# Mutating a nanobody against a DUF306 domain-containing protein

Target, a DUF306 domain-containing protein from Prevotellaceae: MKKLFMPMCFAAVLTFFSACGTTGKALSSLDALNGEWKITQVEGQNLTAQPGEKEAFMGFDVKENRLYGCTGCNNLLGGLQADAKKHTISFGQTGSTRMMCENMETEQKVLGAMAKVEKYEISANGVMLLKAADGTTVMTLQKK

Starting nanobody (numbered sequentially, not by an antibody scheme): EVQLVESGGGLVQAGGSLRLSCVASGITIENDLMAWYRQPPGNERDWVATILNELTEYADSVKGRFTVSRDNAKNTLYLQMNSLEPEDTATYYCWDEQYDIWGQGTLVTVSS

In silico complex, binder last:
């Protein structure tokens, strides 16, 4: 016989975690997403700043539904659509400036990964994971 | 033919204002990412401002002084330049990301 009813009684309490339910409250709030986030990893690889590169970062302005930032070379601008309950995020139409830098590798990695992003998770230590639809982490960010 | 044509440049004293226009023909710019760049005499072309729909971003050197805007009915991009400084002297170019096209530029000279 399954012990589901003992786990279900505790699981109903624990699953709803509604008393610990900052999850429900946090899911309705985008404040944790707001601000500037340094890009530290793309598709499992650390970003190491190269000579002449700018800091790669993503800025989320949740009040204005705006993505801004830097790819390491060019400046980003785009939309921002996020749902704190579903932990979904998308950038809609985006674009970047057109400058040539000595090294374009970081920009290419960042732009490629951004196209895959559909979900986000924020941890207590100011780390954000941006994830593809299948849950694969495509970018790791650190709050600035 | 697809063209961007800038106008509105000229000579202005420091502290003054100018409004640049970039009229597009052969395309509709309404949903395009567009930008203003400038090339100071003897220097490389620098980014000034970007617009995408209602979203804008500016180079640090022009924030609070310059405003980019778009009039979709006139198919025209604008750059309002206030509190001009001699360092703003440059040829100003508009650019459309979708078509990767540039205008021919309009010269702005700011005298001290």

Nothing here was measured in the lab: every structure was predicted, and every effect was judged by computation.

Trial 1. The predicted effect of L52V/D100G was weaker binding than the starting design, which served as the reference. Leu52 in CDR2 had packed against target Leu77 and Gln93, and Asp100 in CDR3 had formed a salt bridge with target Arg98. Valine has less reach and glycine no side chain, so either could have cost contact. The variant could not be placed reliably, and the two effects could not be separated.

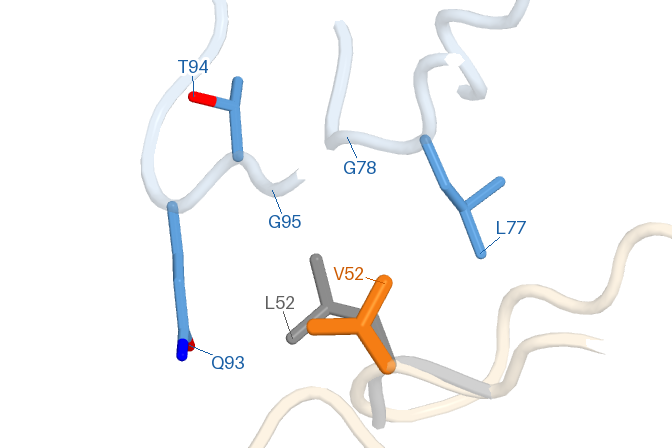
L52V laid onto the reference pose near target Leu77, Gln93 and Thr94, with the old side chain gray, the new one orange and target residues blue. Each close-up shows one of several predicted models, with close polar atoms joined by dashes; only those that persist from model to model count as bonds in the text.

Trial 2. D100L was evaluated on its own, and the prediction was unfavorable. Leucine cannot keep the salt bridge that Asp100 made with target Arg98, and no dependable binding mode emerged. The starting interface may have been too marginal to spare that charge pair.

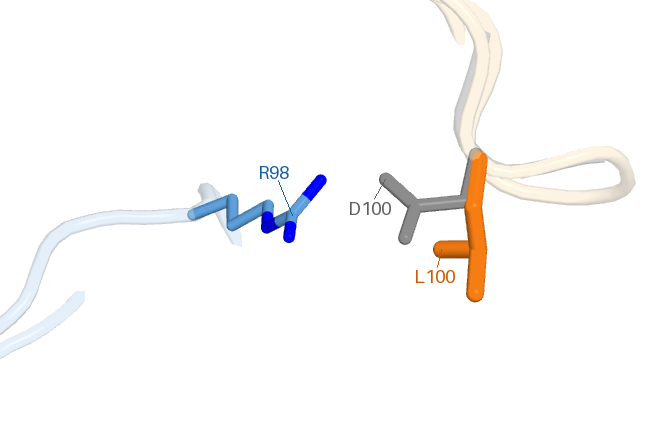
D100L laid onto the reference pose beside target Arg98.

Trial 3. With L55Q, the target was expected to be held more weakly. Leu55 in CDR2 had rested on target Arg66, Leu77 and Gly78, on the face of the target's sheet. The glutamine variant's position was uncertain, but a polar amide is plausibly a poor substitute for leucine over this largely nonpolar patch.

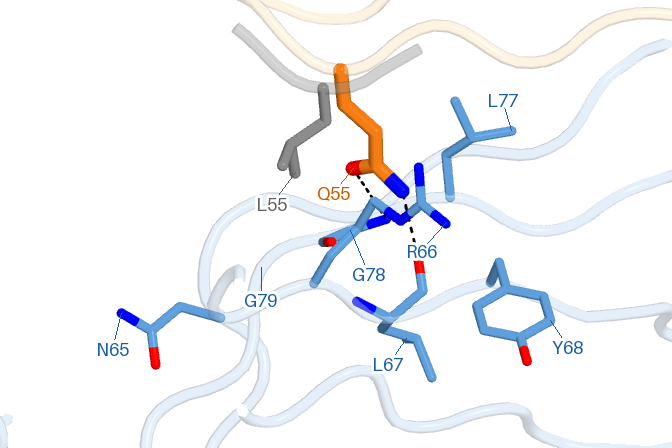
L55Q with target Arg66, Leu77, Gly78 and their neighbors.

Trial 4. The likely effect of T50Y, in the model, was weaker binding. Thr50, at the start of CDR2, had packed against target Leu77. Tyrosine is much larger, but without a trustworthy complex there was no telling whether its bulk was the cause.

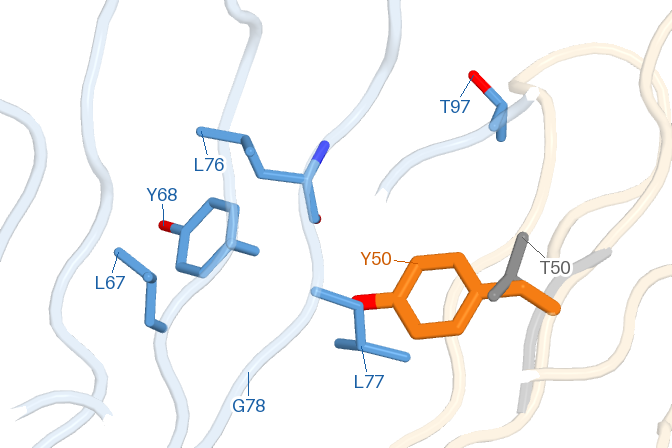
T50Y laid onto the reference pose near target Tyr68, Leu77 and Thr97.

Trial 5. For E97H, the computed call was unfavorable. Glu97 in the binder's CDR3 had hydrogen-bonded to the backbone of target Ser96. The variant found no convincing placement, perhaps because histidine lacks the reach and negative charge of the glutamate. The starting design remained the reference.

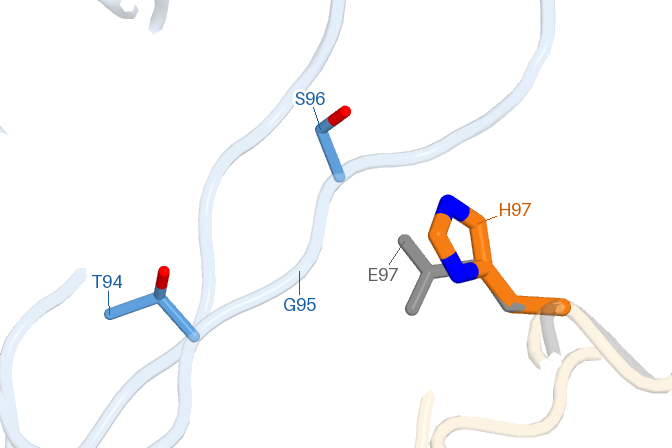
E97H laid onto the reference pose near target Thr94, Gly95 and Ser96.

Trial 6. With L33F, the target was predicted to be held far more tightly. Leu33 in CDR1 had packed only on target Gly95, whereas Phe33 covered Leu77, Gly95, Ser96 and Thr97. Glycine leaves the backbone exposed, and a flat ring is probably well suited to lying across it. Binder Thr56 also gained a backbone hydrogen bond to target Arg66 and binder Glu57 settled against target Tyr68, while binder Thr50 eased away from Leu77. This variant became the reference.

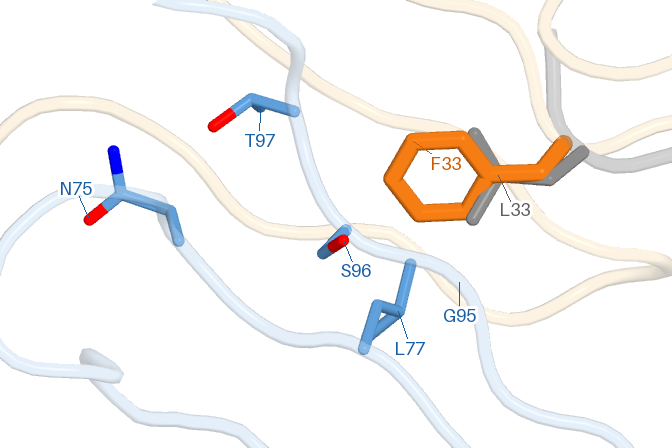
L33F with target Asn75, Leu77, Gly95, Ser96 and Thr97.

Trial 7. The predicted effect of T50Y, now alongside Phe33, was neither stronger nor weaker binding. Thr50 had only grazed target Leu77 and Thr97. Tyr50 packed on both and on Asn75, to which it also hydrogen-bonded, but binder Glu57 lost its packing on target Tyr68. The gain and loss may have canceled, and the mutation was not kept.

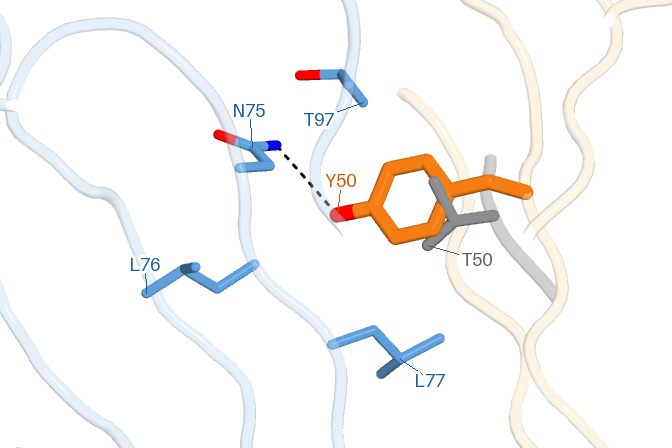
T50Y with target Asn75, Leu76, Leu77 and Thr97.

Trial 8. E57K was assessed, and the prediction was strongly unfavorable. Glu57 in CDR2 had formed a salt bridge with target Arg66 and packed on Tyr68. Lys57 instead contacted target Asn75, hydrogen-bonding to it and to the backbone of Gly69. These new bonds evidently did not make up for replacing an attractive charge pair with two positive charges.

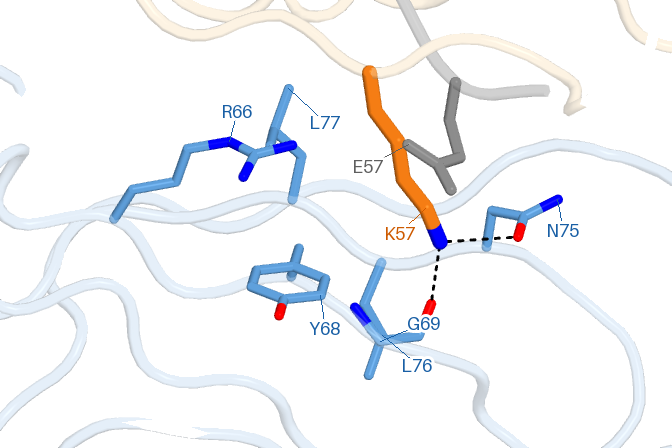
E57K with target Arg66, Tyr68, Gly69 and Asn75.

Trial 9. Had T50N/D100P been adopted, the expected hold on the target would have been weaker. Asn50 only brushed target Asn75, Leu77 and Thr97, while Pro100 gave up the packing and salt bridge with Arg98. Binder Tyr37 and Glu97 lost their hydrogen bonds to the backbone of target Arg98 and Ser96, respectively, and binder Trp47 came off target Thr97. Proline may have distorted CDR3, though neither mutation was tested alone.

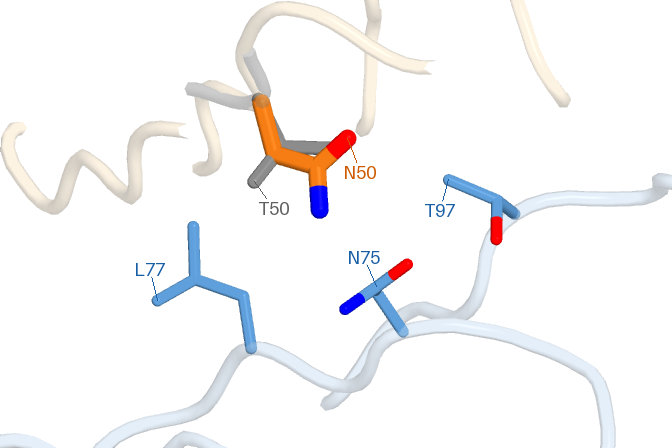
T50N with target Asn75, Leu77 and Thr97.

Trial 10. The computed effect of T50Y/D100L was stronger binding, and both mutations entered the reference. Tyr50 hydrogen-bonded to target Asn75 and packed on Asn75 and Thr97. Leu100 lost the salt bridge but still lay against target Arg98, and binder Glu97 gained packing on target Gly95, Ser96 and Arg98. In the framework, Tyr37 lost its hydrogen bond and Trp47 its packing. Since T50Y alone had been neutral on the same reference, Leu100 appeared to make the difference, at least beside Phe33 and Tyr50. Unlike in trial 2, the interface could spare Asp100, perhaps because binder Glu97 could now pair with Arg98.

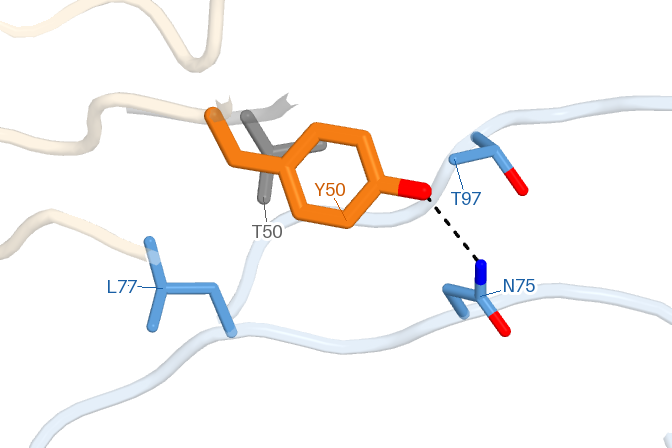
T50Y with target Asn75, Leu77 and Thr97.

Trial 11. For I51E, the computed verdict was strongly unfavorable. Both Ile51 and Glu51 in CDR2 made only glancing contact with target Leu77. Binder Tyr50 lost its hydrogen bond to target Asn75 and binder Glu97 its packing on Ser96, while Tyr50 gained packing on target Leu77 and binder Trp47 on target Thr97. These shifts hardly explained so large a drop. This isoleucine usually faces a nanobody's core, so a charge there may have unsettled CDR2.

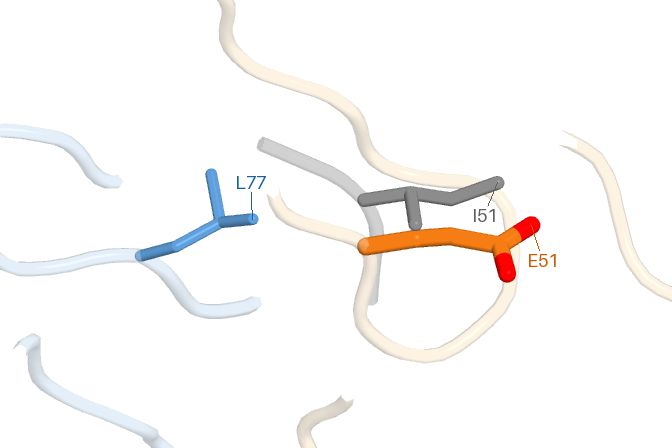
I51E beside target Leu77.

Trial 12. With E97L, the target was expected to be held far more weakly. By now binder Glu97 packed along target Gly95, Ser96 and Arg98, hydrogen-bonded to the Ser96 backbone and formed a salt bridge with Arg98. Leucine can make neither polar interaction, which probably explains why the model no longer settled on a complex.

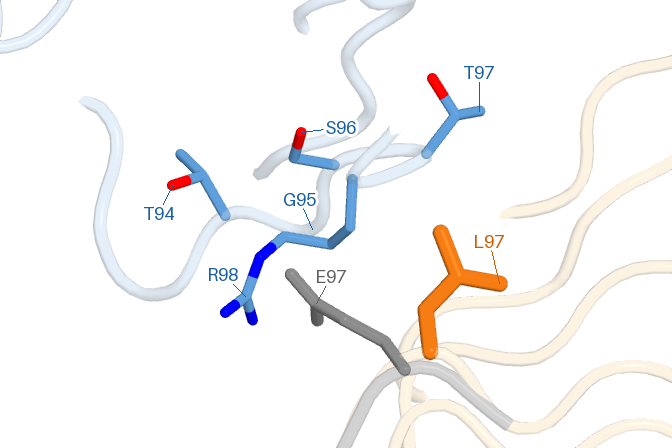
E97L laid onto the reference pose along target Thr94 to Arg98.

Trial 13. The predicted effect of Y50L was stronger binding. Leu50 packed on target Thr97 and gave up the tyrosine's contacts with Asn75, but binder Trp47 took over hydrogen bonding to that residue. Binder Tyr37 gained a hydrogen bond to the backbone of target Thr97 and packed on Met99. Binder Phe33 lost its packing on target Thr97, and binder Glu97 its packing on Ser96. A medium-sized nonpolar side chain seemed to fill the space while letting the framework approach, and Leu50 was carried forward.

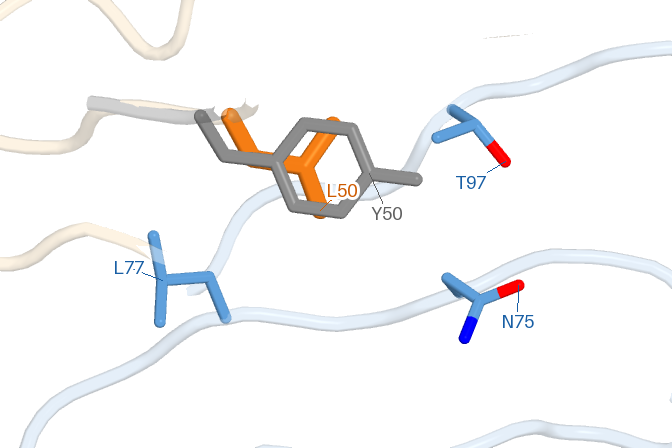
Y50L with target Asn75, Leu77 and Thr97.

Trial 14. N31Y/F33Q, both in CDR1, was evaluated, and the prediction was strongly unfavorable. Asn31 had made a backbone hydrogen bond to target Gln93, and Phe33 had covered target Leu77, Gly95 and Ser96. The variant could not be positioned with any certainty. Loss of the ring was the natural suspect, but this trial alone could not establish that.

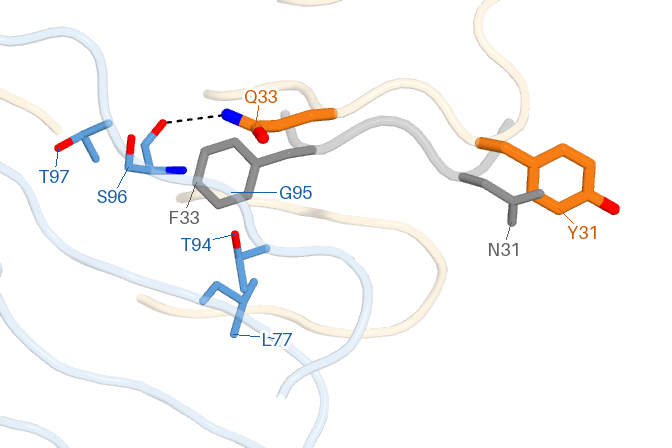
F33Q and N31Y, with target Leu77 and Thr94 to Thr97.

Trial 15. Had E97Y been adopted, the predicted hold on the target would have been far weaker. Tyrosine removed the carboxylate with which binder Glu97 engaged target Arg98 and the Ser96 backbone, and no reliable complex resulted. Together with histidine and leucine, it suggested that bulk cannot stand in for an acid here.

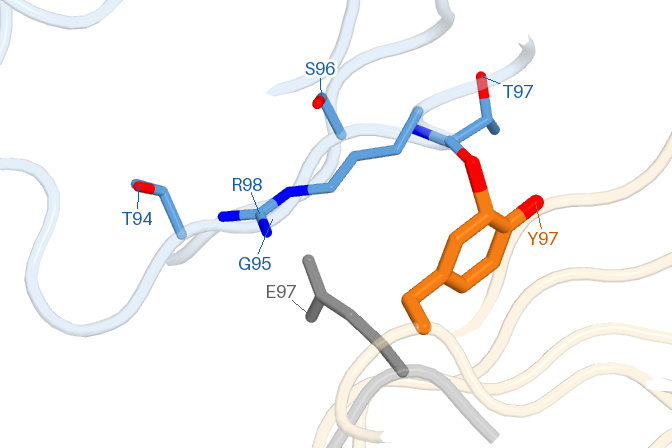
E97Y along target Thr94 to Arg98.

Trial 16. The modelled effect of F33K was much weaker binding. It replaced the ring lying on target Leu77, Gly95 and Ser96 with a flexible, charged chain, and the binding mode became uncertain. Lysine presumably offered too little flat surface, and its charge would be costly to bury there.

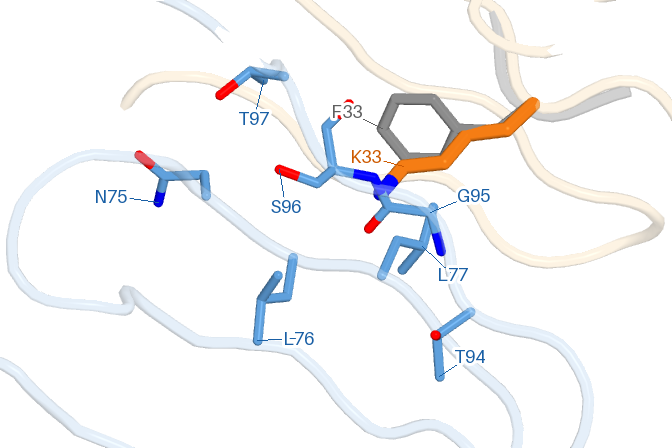
F33K laid onto the reference pose near target Leu77, Gly95, Ser96 and Thr97.

Trial 17. N53Y was assessed, and the computed call was neutral. Asn53 in CDR2 had hydrogen-bonded to target Gln93, and Tyr53 did the same, although binder Leu52 lost its packing on that glutamine. The ring added no evident packing of its own, and the reference was unchanged.

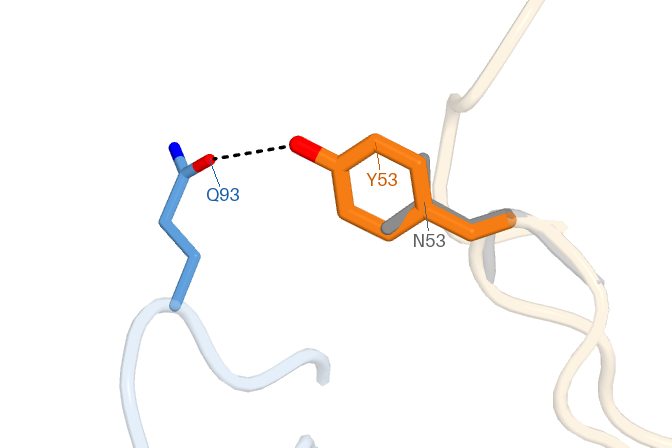
N53Y beside target Gln93.

Trial 18. With N31Y alone, the target was predicted to be held about equally tightly, and the mutation was not kept. The hydrogen bond to target Gln93 survived, as one would expect of a bond made by the binder's backbone. This result pointed to F33Q as the main cause of the drop in trial 14.

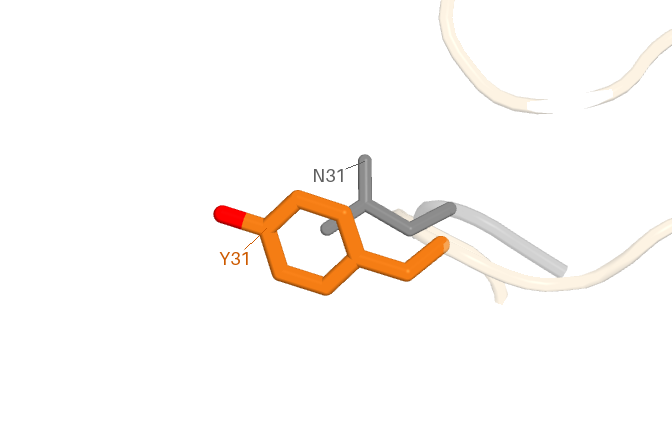
N31Y, with no target residue close enough to be drawn.

The best design was the one from trial 13, carrying L33F/T50L/D100L relative to the start. Its interface was modelled with confidence, and it was predicted to bind far better than the starting nanobody.

Final nanobody: EVQLVESGGGLVQAGGSLRLSCVASGITIENDFMAWYRQPPGNERDWVALILNELTEYADSVKGRFTVSRDNAKNTLYLQMNSLEPEDTATYYCWDEQYLIWGQGTLVTVSS

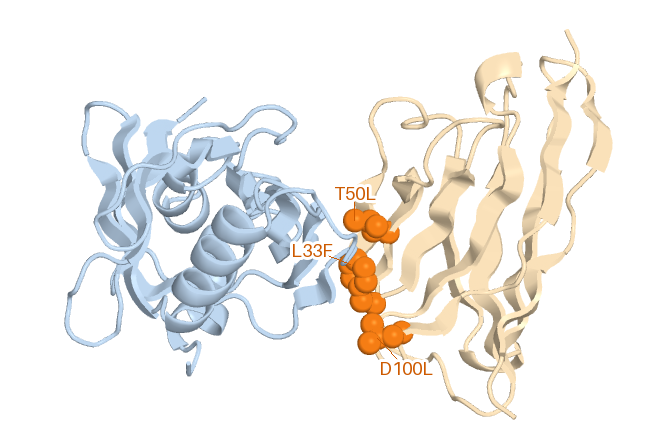
The final complex, with the target pale blue, the binder pale orange and the side chains that differ from the start as orange spheres.

The predictions favored a binder that covered the target's sheet around Leu77 and followed the stretch from Gln93 to Met99. They called for an aromatic ring at binder position 33, over target Leu77, Gly95 and Ser96, where leucine, lysine and apparently glutamine did much worse. Binder Leu52 and Leu55 extended this nonpolar cover. At position 50, leucine was preferred to tyrosine, seemingly leaving room for binder Trp47 to bond to target Asn75 and binder Tyr37 to the target backbone. Binder Trp95 and Trp102 packed on target Thr97 to Met99, though neither was varied.

The predictions also favored an acid for each of the target's interface arginines: binder Glu57 for Arg66, and binder Glu97 for Arg98 and the Ser96 backbone. Position 100 depended on context, with leucine unfavorable at the start but helpful beside Phe33 and Tyr50. Positions 31 and 53 accepted tyrosine without benefit. The changes to avoid were reversing the charge at 57, losing the carboxylate at 97, and putting polar or charged side chains in place of Phe33, Ile51 or Leu55.